# Nanobody substitutions against MoaD

The target is the bacterial molybdenum cofactor biosynthesis protein MoaD.

Target sequence: MSVIVRIPTALRKITADQDRVPADGASLSQCIASLETSYPGLKERLCDEAGEIRRFVNVYVNGEDVRFLQGLATPLNDGDEVSIVPAVAGGRTAWP

Starting nanobody, numbered sequentially along the chain: EVQLVESGGGLVQAGGSLRLSCVASGITSSLFAMAWYRQPPGNERDWVATILDDATYYADSVKGRFTVSRDNAKNTLYLQMNSLEPEDTATYYCWDLDRDIWGQGTLVTVSS

Backbone model:
Amino acid sequence: MSVIVRIPTALRKITADQDRVPADGASLSQCIASLETSYPGLKERLCDEAGEIRRFVNVYVNGEDVRFLQGLATPLNDGDEVSIVPAVAGGRTAWP
Amino acid sequence: EVQLVESGGGLVQAGGSLRLSCVASGITSSLFAMAWYRQPPGNERDWVATILDDATYYADSVKGRFTVSRDNAKNTLYLQMNSLEPEDTATYYCWDLDRDIWGQGTLVTVSS
Repeated sequence: MSVIVRIPTALRKITADQDRVPADGASLSQCIASLETSYPGLKERLCDEAGEIRRFVNVYVNGEDVRFLQGLATPLNDGDEVSIVPAVAGGRTAWP
Repeated sequence: EVQLVESGGGLVQAGGSLRLSCVASGITSSLFAMAWYRQPPGNERDWVATILDDATYYADSVKGRFTVSRDNAKNTLYLQMNSLEPEDTATYYCWDLDRDIWGQGTLVTVSS
């Protein structure tokens, strides 16, 4: 599956200032592995040492938060848009 | 066991400066994603600043006056507070976003 990934400003040094990059995968986890192959260091910013999406990172597939889908196992289709959105600036998304 | 300890709070006159520190102990990796929050007396905690890797973010009320920084060699997060105002009076907390761990807080009192 070929998808487009929207890269937040905080991570653009890794993607050579690209705000959109292509990736491949049948699932979100495979998509992240494809991103790591293309941009070494990117998976470390998205996932913790256990391989789970970091608490302060939100991931959307076609505008839906993957935490309300299947998480890393969320299936992807050709032309899907994956958005990576860290919880920053005035946000309370990670406040307990 | 990971702990965060804030220090550097105190009493300061309006217009003054303070530098807060947050020292992390018991960690085995860098302080990648860290934030400062503050809780004014009798109010909820408000977001102040966040540092994610090399990027910094600030609440509008502190932009231009506060600077967040990190020294990974010392496992320490800093908040430089300049041009302090009485409304900055609060207990300041550091938060490790990744580990979901809070420090105990350090009190800053700004007198007019």

All structures and binding outcomes here come from computation, not measurement.

## Step 1

What does W95->I do in the binder's CDR3?

Prediction: Binding is predicted to stay about the same, so the starting design is kept. The tryptophan rests against target A94, whereas isoleucine finds no consistent partner. Elsewhere, binder D53 gains a salt bridge to target K13. The A94 contact appears dispensable.

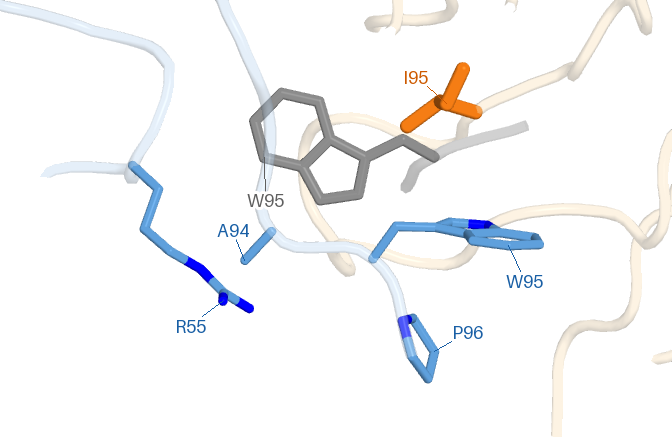
W95->I near target A94, W95 and P96, with the old side chain gray, the new one orange and target residues blue. Throughout, dashed lines are the polar contacts of just the one model drawn; the text goes by what most predictions agree on, which may be fewer bonds.

## Step 2

How does S29->R in CDR1 affect the complex?

Prediction: Predicted stability is essentially unchanged, and serine stays. Serine grazes target E49, while arginine packs against it and forms a salt bridge. Binder L97 also reaches target W95. However, the arginine lies near target R54, and repulsion may cancel the gain.

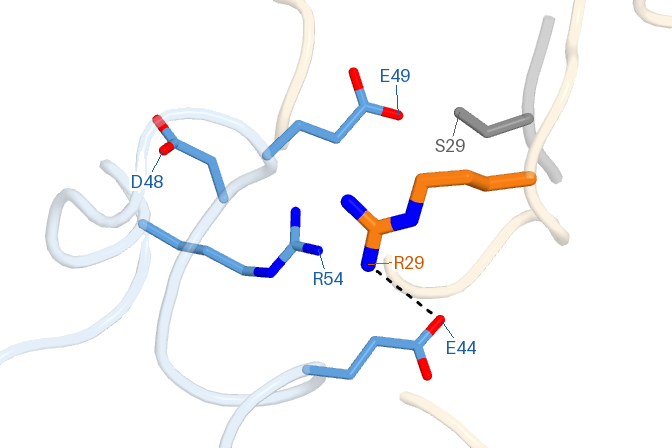
S29->R beside target E49 and R54.

## Step 3

What follows from shortening a CDR2 side chain with L52->V?

Prediction: Little change in binding is expected, and leucine is retained. Leucine lies against target F56, P86 and V88, while valine reaches only F56. The contacts do not explain why this loss is tolerated.

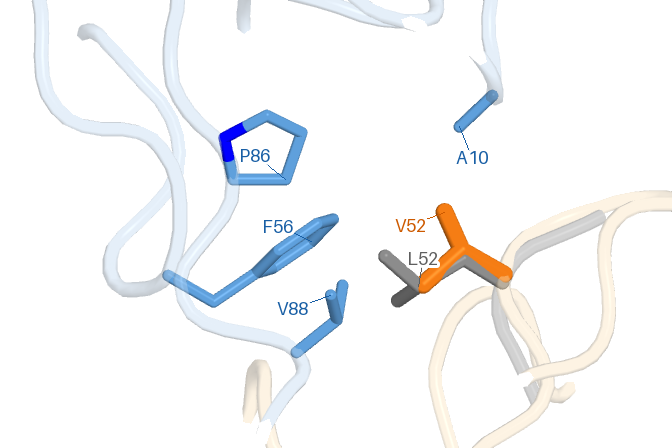
L52->V with target F56, P86 and V88.

## Step 4

How does the binder fare with A33->I/D98->W, in CDR1 and CDR3?

Prediction: The pair is predicted to weaken binding and is dropped. Both original residues touch target F56, and D98 forms a salt bridge with target R54. The variant cannot be placed reliably. Crowding or the lost charge could be responsible.

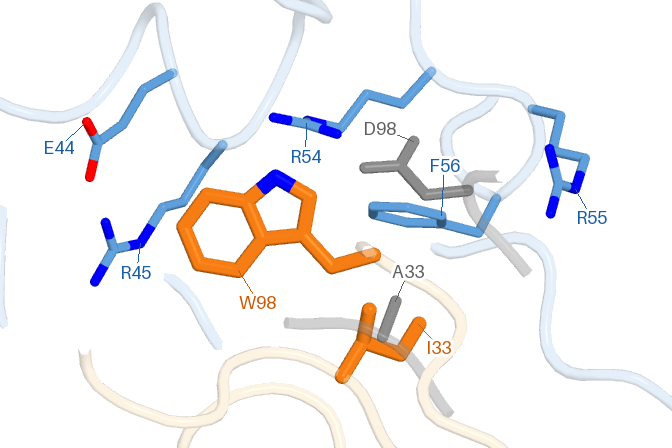
A33->I/D98->W around target R54, R55 and F56.

## Step 5

What happens with T50->P in CDR2?

Prediction: Proline is predicted to destabilize the complex, so threonine stays. Threonine only brushes target V88, and the variant has no dependable binding geometry. Proline restricts the backbone and removes its amide hydrogen, which may distort the strand leading into the loop.

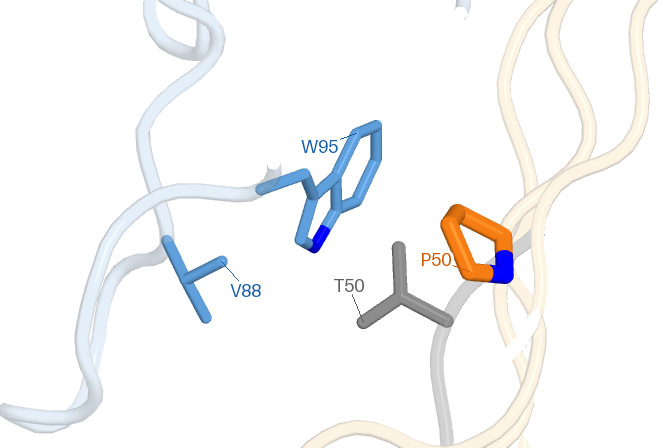
T50->P near target V88 and W95.

## Step 6

What does T50->R do at the same position?

Prediction: This substitution is predicted to weaken binding and is set aside. Threonine's light touch on target V88 gives way to an uncertain arrangement. Together with step 5, this suggests that the site suits a compact residue with an ordinary backbone.

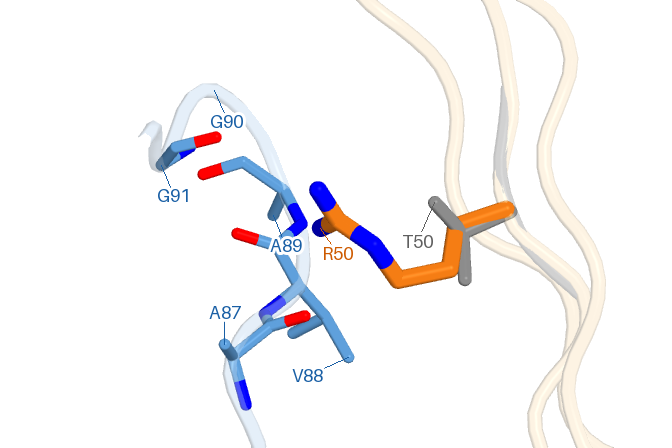
T50->R overlaid on the earlier design's pose, near target V88, A89 and G90.

## Step 7

What is the effect of Y57->M/D98->N, in CDR2 and CDR3?

Prediction: Together they are predicted to destabilize the complex, and neither is kept. Binder Y57 originally leans on target V88, and D98 pairs with target R54. The new contacts are unclear. As in step 4, losing D98's charge is a plausible cause, but it is not tested alone.

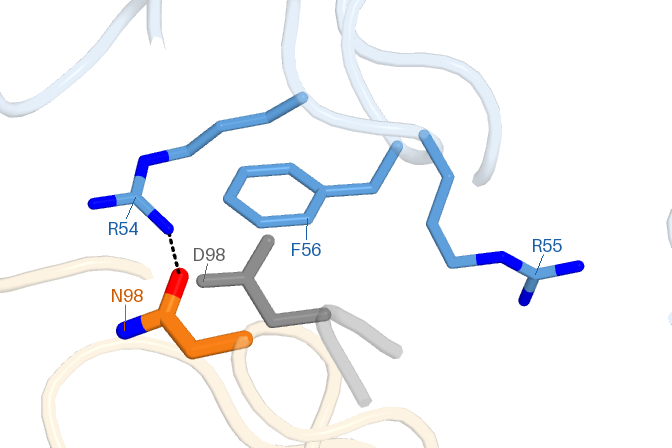
D98->N beside target R54, R55 and F56.

## Step 8

How does binding respond to D54->Q in CDR2?

Prediction: Glutamine is predicted to weaken binding, so aspartate remains. A neutral amide cannot reproduce the salt bridge to target K13, and no reliable placement emerges. That charge pair may help hold the starting design in position.

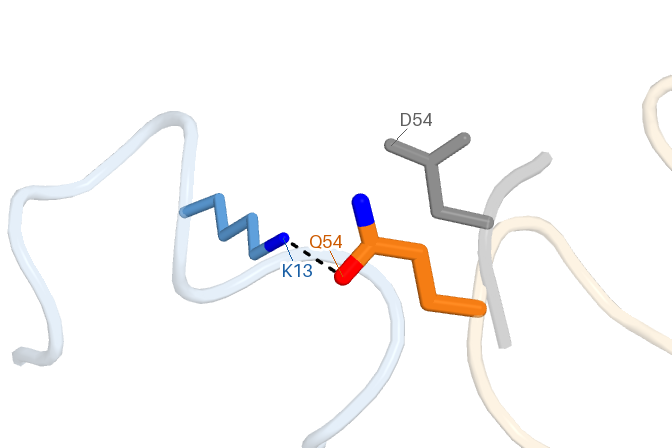
D54->Q next to target K13.

## Step 9

What comes of F32->E in CDR1?

Prediction: The substitution is predicted to destabilize the complex and is discarded. Phenylalanine lies against target R45 and F56, while glutamate leaves the binder's position uncertain. Even with an arginine nearby, a carboxylate probably cannot replace this nonpolar packing.

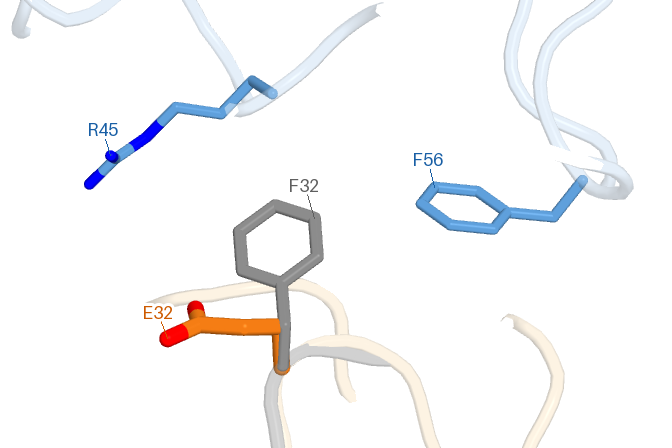
F32->E overlaid on the earlier design's pose, with target R45 and F56.

## Step 10

How does S29->R/Y57->E, in CDR1 and CDR2, compare with the starting design?

Prediction: The combination is predicted to weaken binding and is not adopted. The original residues meet target E49 and V88 respectively, but the variant yields no trustworthy arrangement. Since S29->R alone is neutral, the likelier cause is placing a charge beside nonpolar V88.

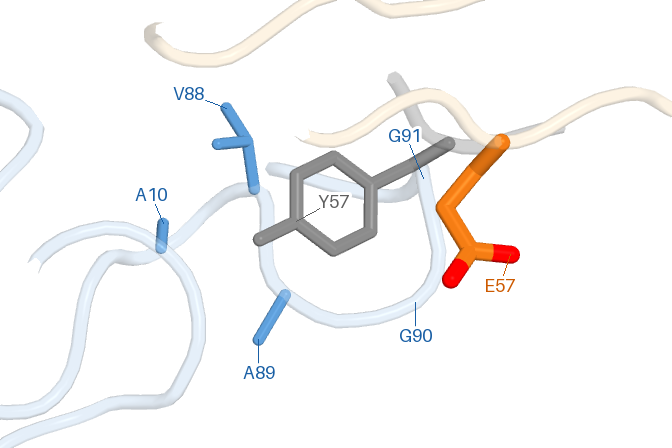
Y57->E near target A10, V88 and A89.

## Step 11

What does A55->E/W95->D do, in CDR2 and CDR3?

Prediction: The pair is predicted to stabilize the complex, giving a new best design so far. Binder E55 keeps alanine's contact with target A10 and adds T9. Binder D95 trades packing on target A94 for a salt bridge to R92, which binder D100 also engages. Binder L52 and D54 gain packing against target A10 and K13 respectively. Added acids may suit this arginine-rich surface, though neither substitution can be credited alone.

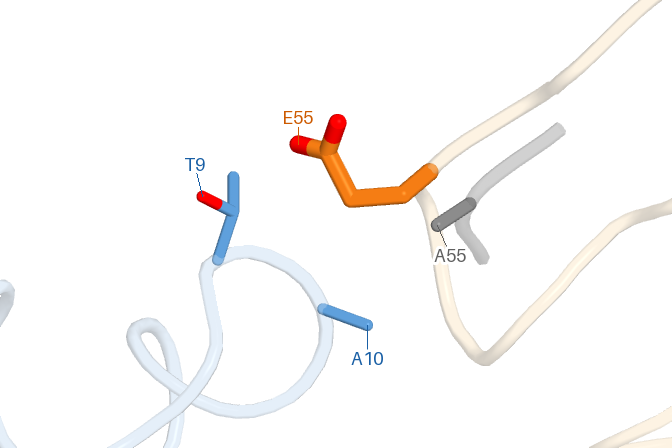
A55->E with target T9 and A10.

## Step 12

What happens when this design takes D54->T/D95->L, in CDR2 and CDR3?

Prediction: Binding is predicted to hold roughly level, and both aspartates stay. Threonine only skims target K13 and leucine has no lasting partner, so the salt bridges from these positions to target K13 and R92 disappear. Binder D53 also loses its bridge to target R45, and D98 and D100 lose packing. The contacts do not account for this tolerance, but these bridges appear nonessential here.

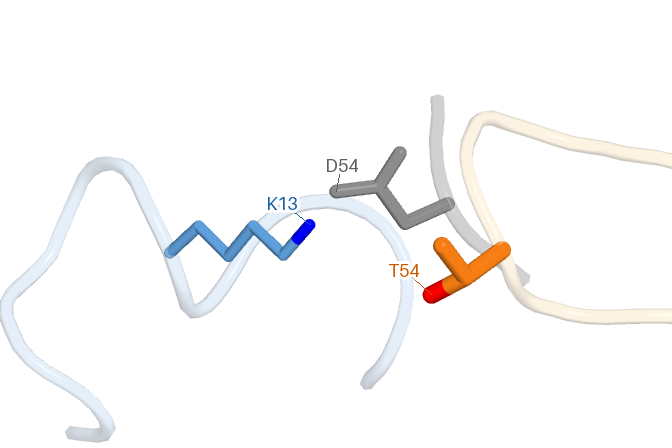
D54->T beside target K13.

## Step 13

How does F32->L in CDR1 fare?

Prediction: The complex is predicted to be about as stable, and phenylalanine is retained. Leucine keeps target R45 and F56 while exchanging L11 for R54, and binder D53 gains a salt bridge to target K13. An aromatic ring seems optional here.

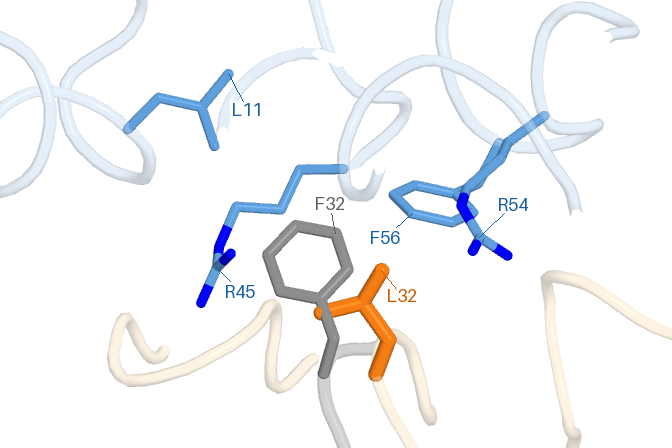
F32->L among target L11, R45, R54 and F56.

## Step 14

And what about F32->M?

Prediction: No appreciable change in binding is predicted, so F32 stays. Methionine touches target R45 and R54 but gives up L11 and F56, and binder D54 loses packing on target K13. With steps 9 and 13, this suggests that hydrophobic character matters more than exact shape.

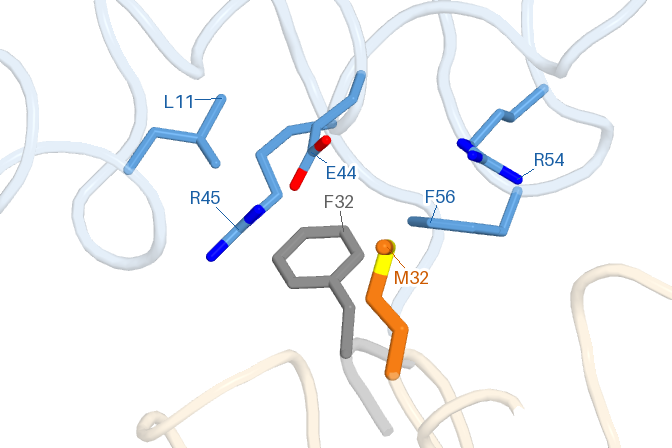
F32->M among target L11, R45, R54 and F56.

## Step 15

What results from lengthening a CDR3 acid with D100->E?

Prediction: Glutamate is predicted to strengthen binding and is carried forward. Aspartate packs against target R55 and forms salt bridges with R55 and R92, whereas glutamate keeps only the R55 bridge. Its longer reach may allow better geometry, but the contacts alone do not explain the gain.

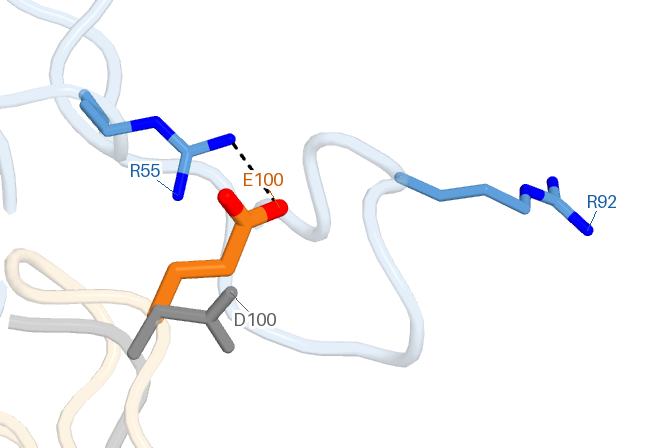
D100->E with target R55 and R92.

## Step 16

What does D53->Y do in CDR2?

Prediction: Tyrosine is predicted to stabilize the complex and joins the best design so far. In place of aspartate's salt bridge to target R45, it nestles against A10, L11, R45 and F56 and hydrogen-bonds to the R45 backbone.

The binder shifts, bringing its F32 against target E44. It loses D54's salt bridge to target K13, along with T50's hydrogen bond and Y57's packing at target V88. Covering a largely nonpolar patch apparently outweighs these losses.

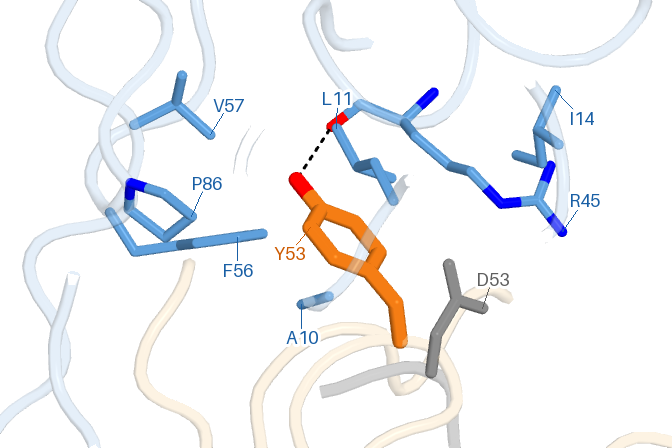
D53->Y among target A10, L11, R45 and F56.

## Step 17

How does A33->Y/Y53->L, in CDR1 and CDR2, affect binding?

Prediction: The pair is predicted to weaken binding greatly and is rejected. Beforehand, binder A33 and Y53 both meet target F56, and afterward no credible arrangement is found. Leucine cannot make tyrosine's side-chain hydrogen bond, and a ring at position 33 may crowd F56. Either or both could matter.

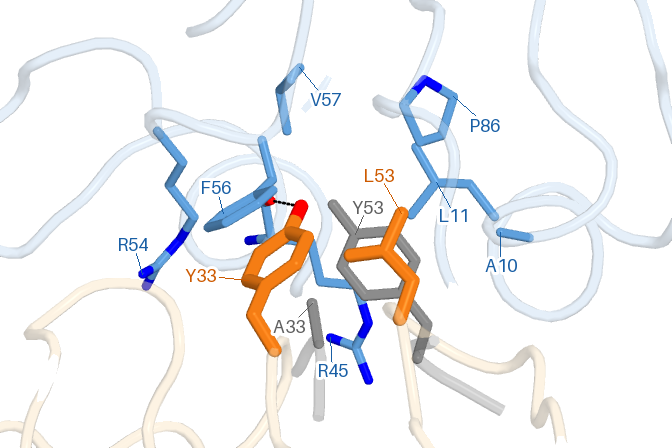
A33->Y/Y53->L around target A10, L11, R45 and F56.

## Step 18

What is the effect of D95->W/L97->Y in CDR3?

Prediction: These substitutions are predicted to strengthen binding, and both are kept. Binder position 95 has no persistent target contact before or after. L97 merely grazes target R55, F56 and A89, whereas Y97 settles against F56 and V88. Binder S30 also gains a hydrogen bond to target E44. The contacts point to tyrosine, although its effect is not isolated.

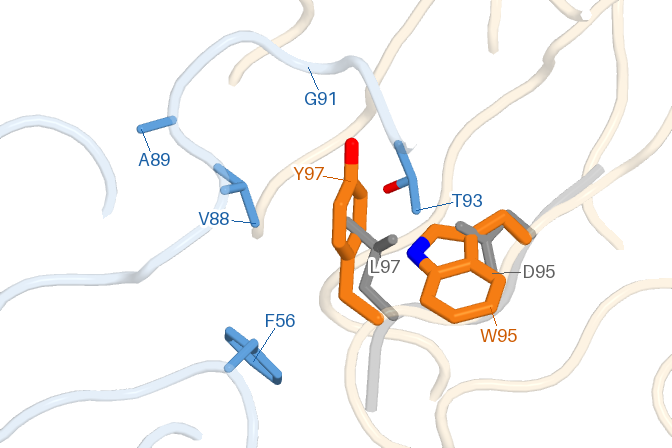
D95->W/L97->Y near target F56, V88 and A89.

## Step 19

What follows from E55->A/Y97->R, in CDR2 and CDR3?

Prediction: The pair is predicted to destabilize the complex, so the best design so far stands. Alanine preserves the contact with target A10. Arginine keeps target F56 and loses V88, instead reaching target W95 and hydrogen-bonding to the A94 backbone. Binder A35, Y37 and T50 gain contacts with target W95, P96 and A89 respectively. These additions apparently fail to offset losing the ring, the acid or both.

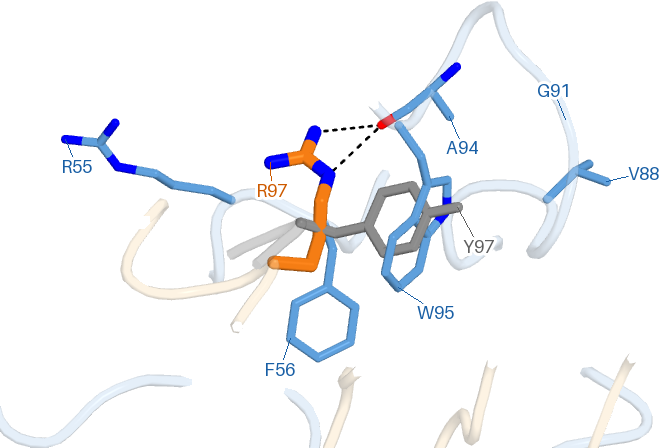
Y97->R with target F56, V88, A94 and W95.

## The resulting design

The overall best comes from step 18 and is predicted to bind far more strongly than the start. It carries D53->Y/A55->E/L97->Y/D100->E, with binder position 95 back to tryptophan.

Final sequence: EVQLVESGGGLVQAGGSLRLSCVASGITSSLFAMAWYRQPPGNERDWVATILYDETYYADSVKGRFTVSRDNAKNTLYLQMNSLEPEDTATYYCWDYDREIWGQGTLVTVSS

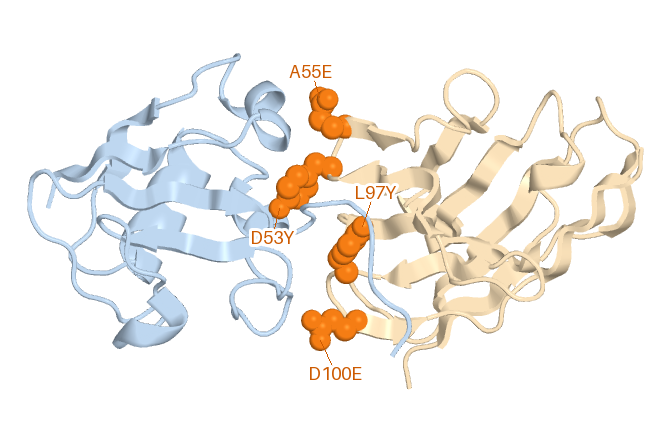
The whole final complex, with the target pale blue, the binder pale orange and side chains that differ from the start as orange spheres.

## What this target wants from a binder

The predictions favor a nonpolar cluster around target F56, formed by binder F32, A33, L52, Y53 and Y97. Tyrosine at 53 has direct support from a single substitution and combines packing with a hydrogen bond to the target backbone. Tyrosine at 97 spans target F56 and V88, though its support comes from paired substitutions. Position 32 accepts phenylalanine, leucine or methionine, position 52 accepts leucine or valine, and position 33 is probably best kept small.

Around this cluster, the predictions favor acids facing the target's arginines: binder D98 at target R54 and binder E100 at target R55. Binder E55 rests on target A10, while T28 and S30 hydrogen-bond to target E49 and E44. Binder position 95 tolerates varied side chains.

They disfavor glutamate at binder position 32, proline or arginine at 50, and glutamine at 54, at least in the starting design. Paired substitutions also caution against bulk at 33, glutamate at 57, arginine at 97 and removing the acid at 98. An extra salt bridge or more contact with the target's C-terminal end does not by itself improve predicted binding.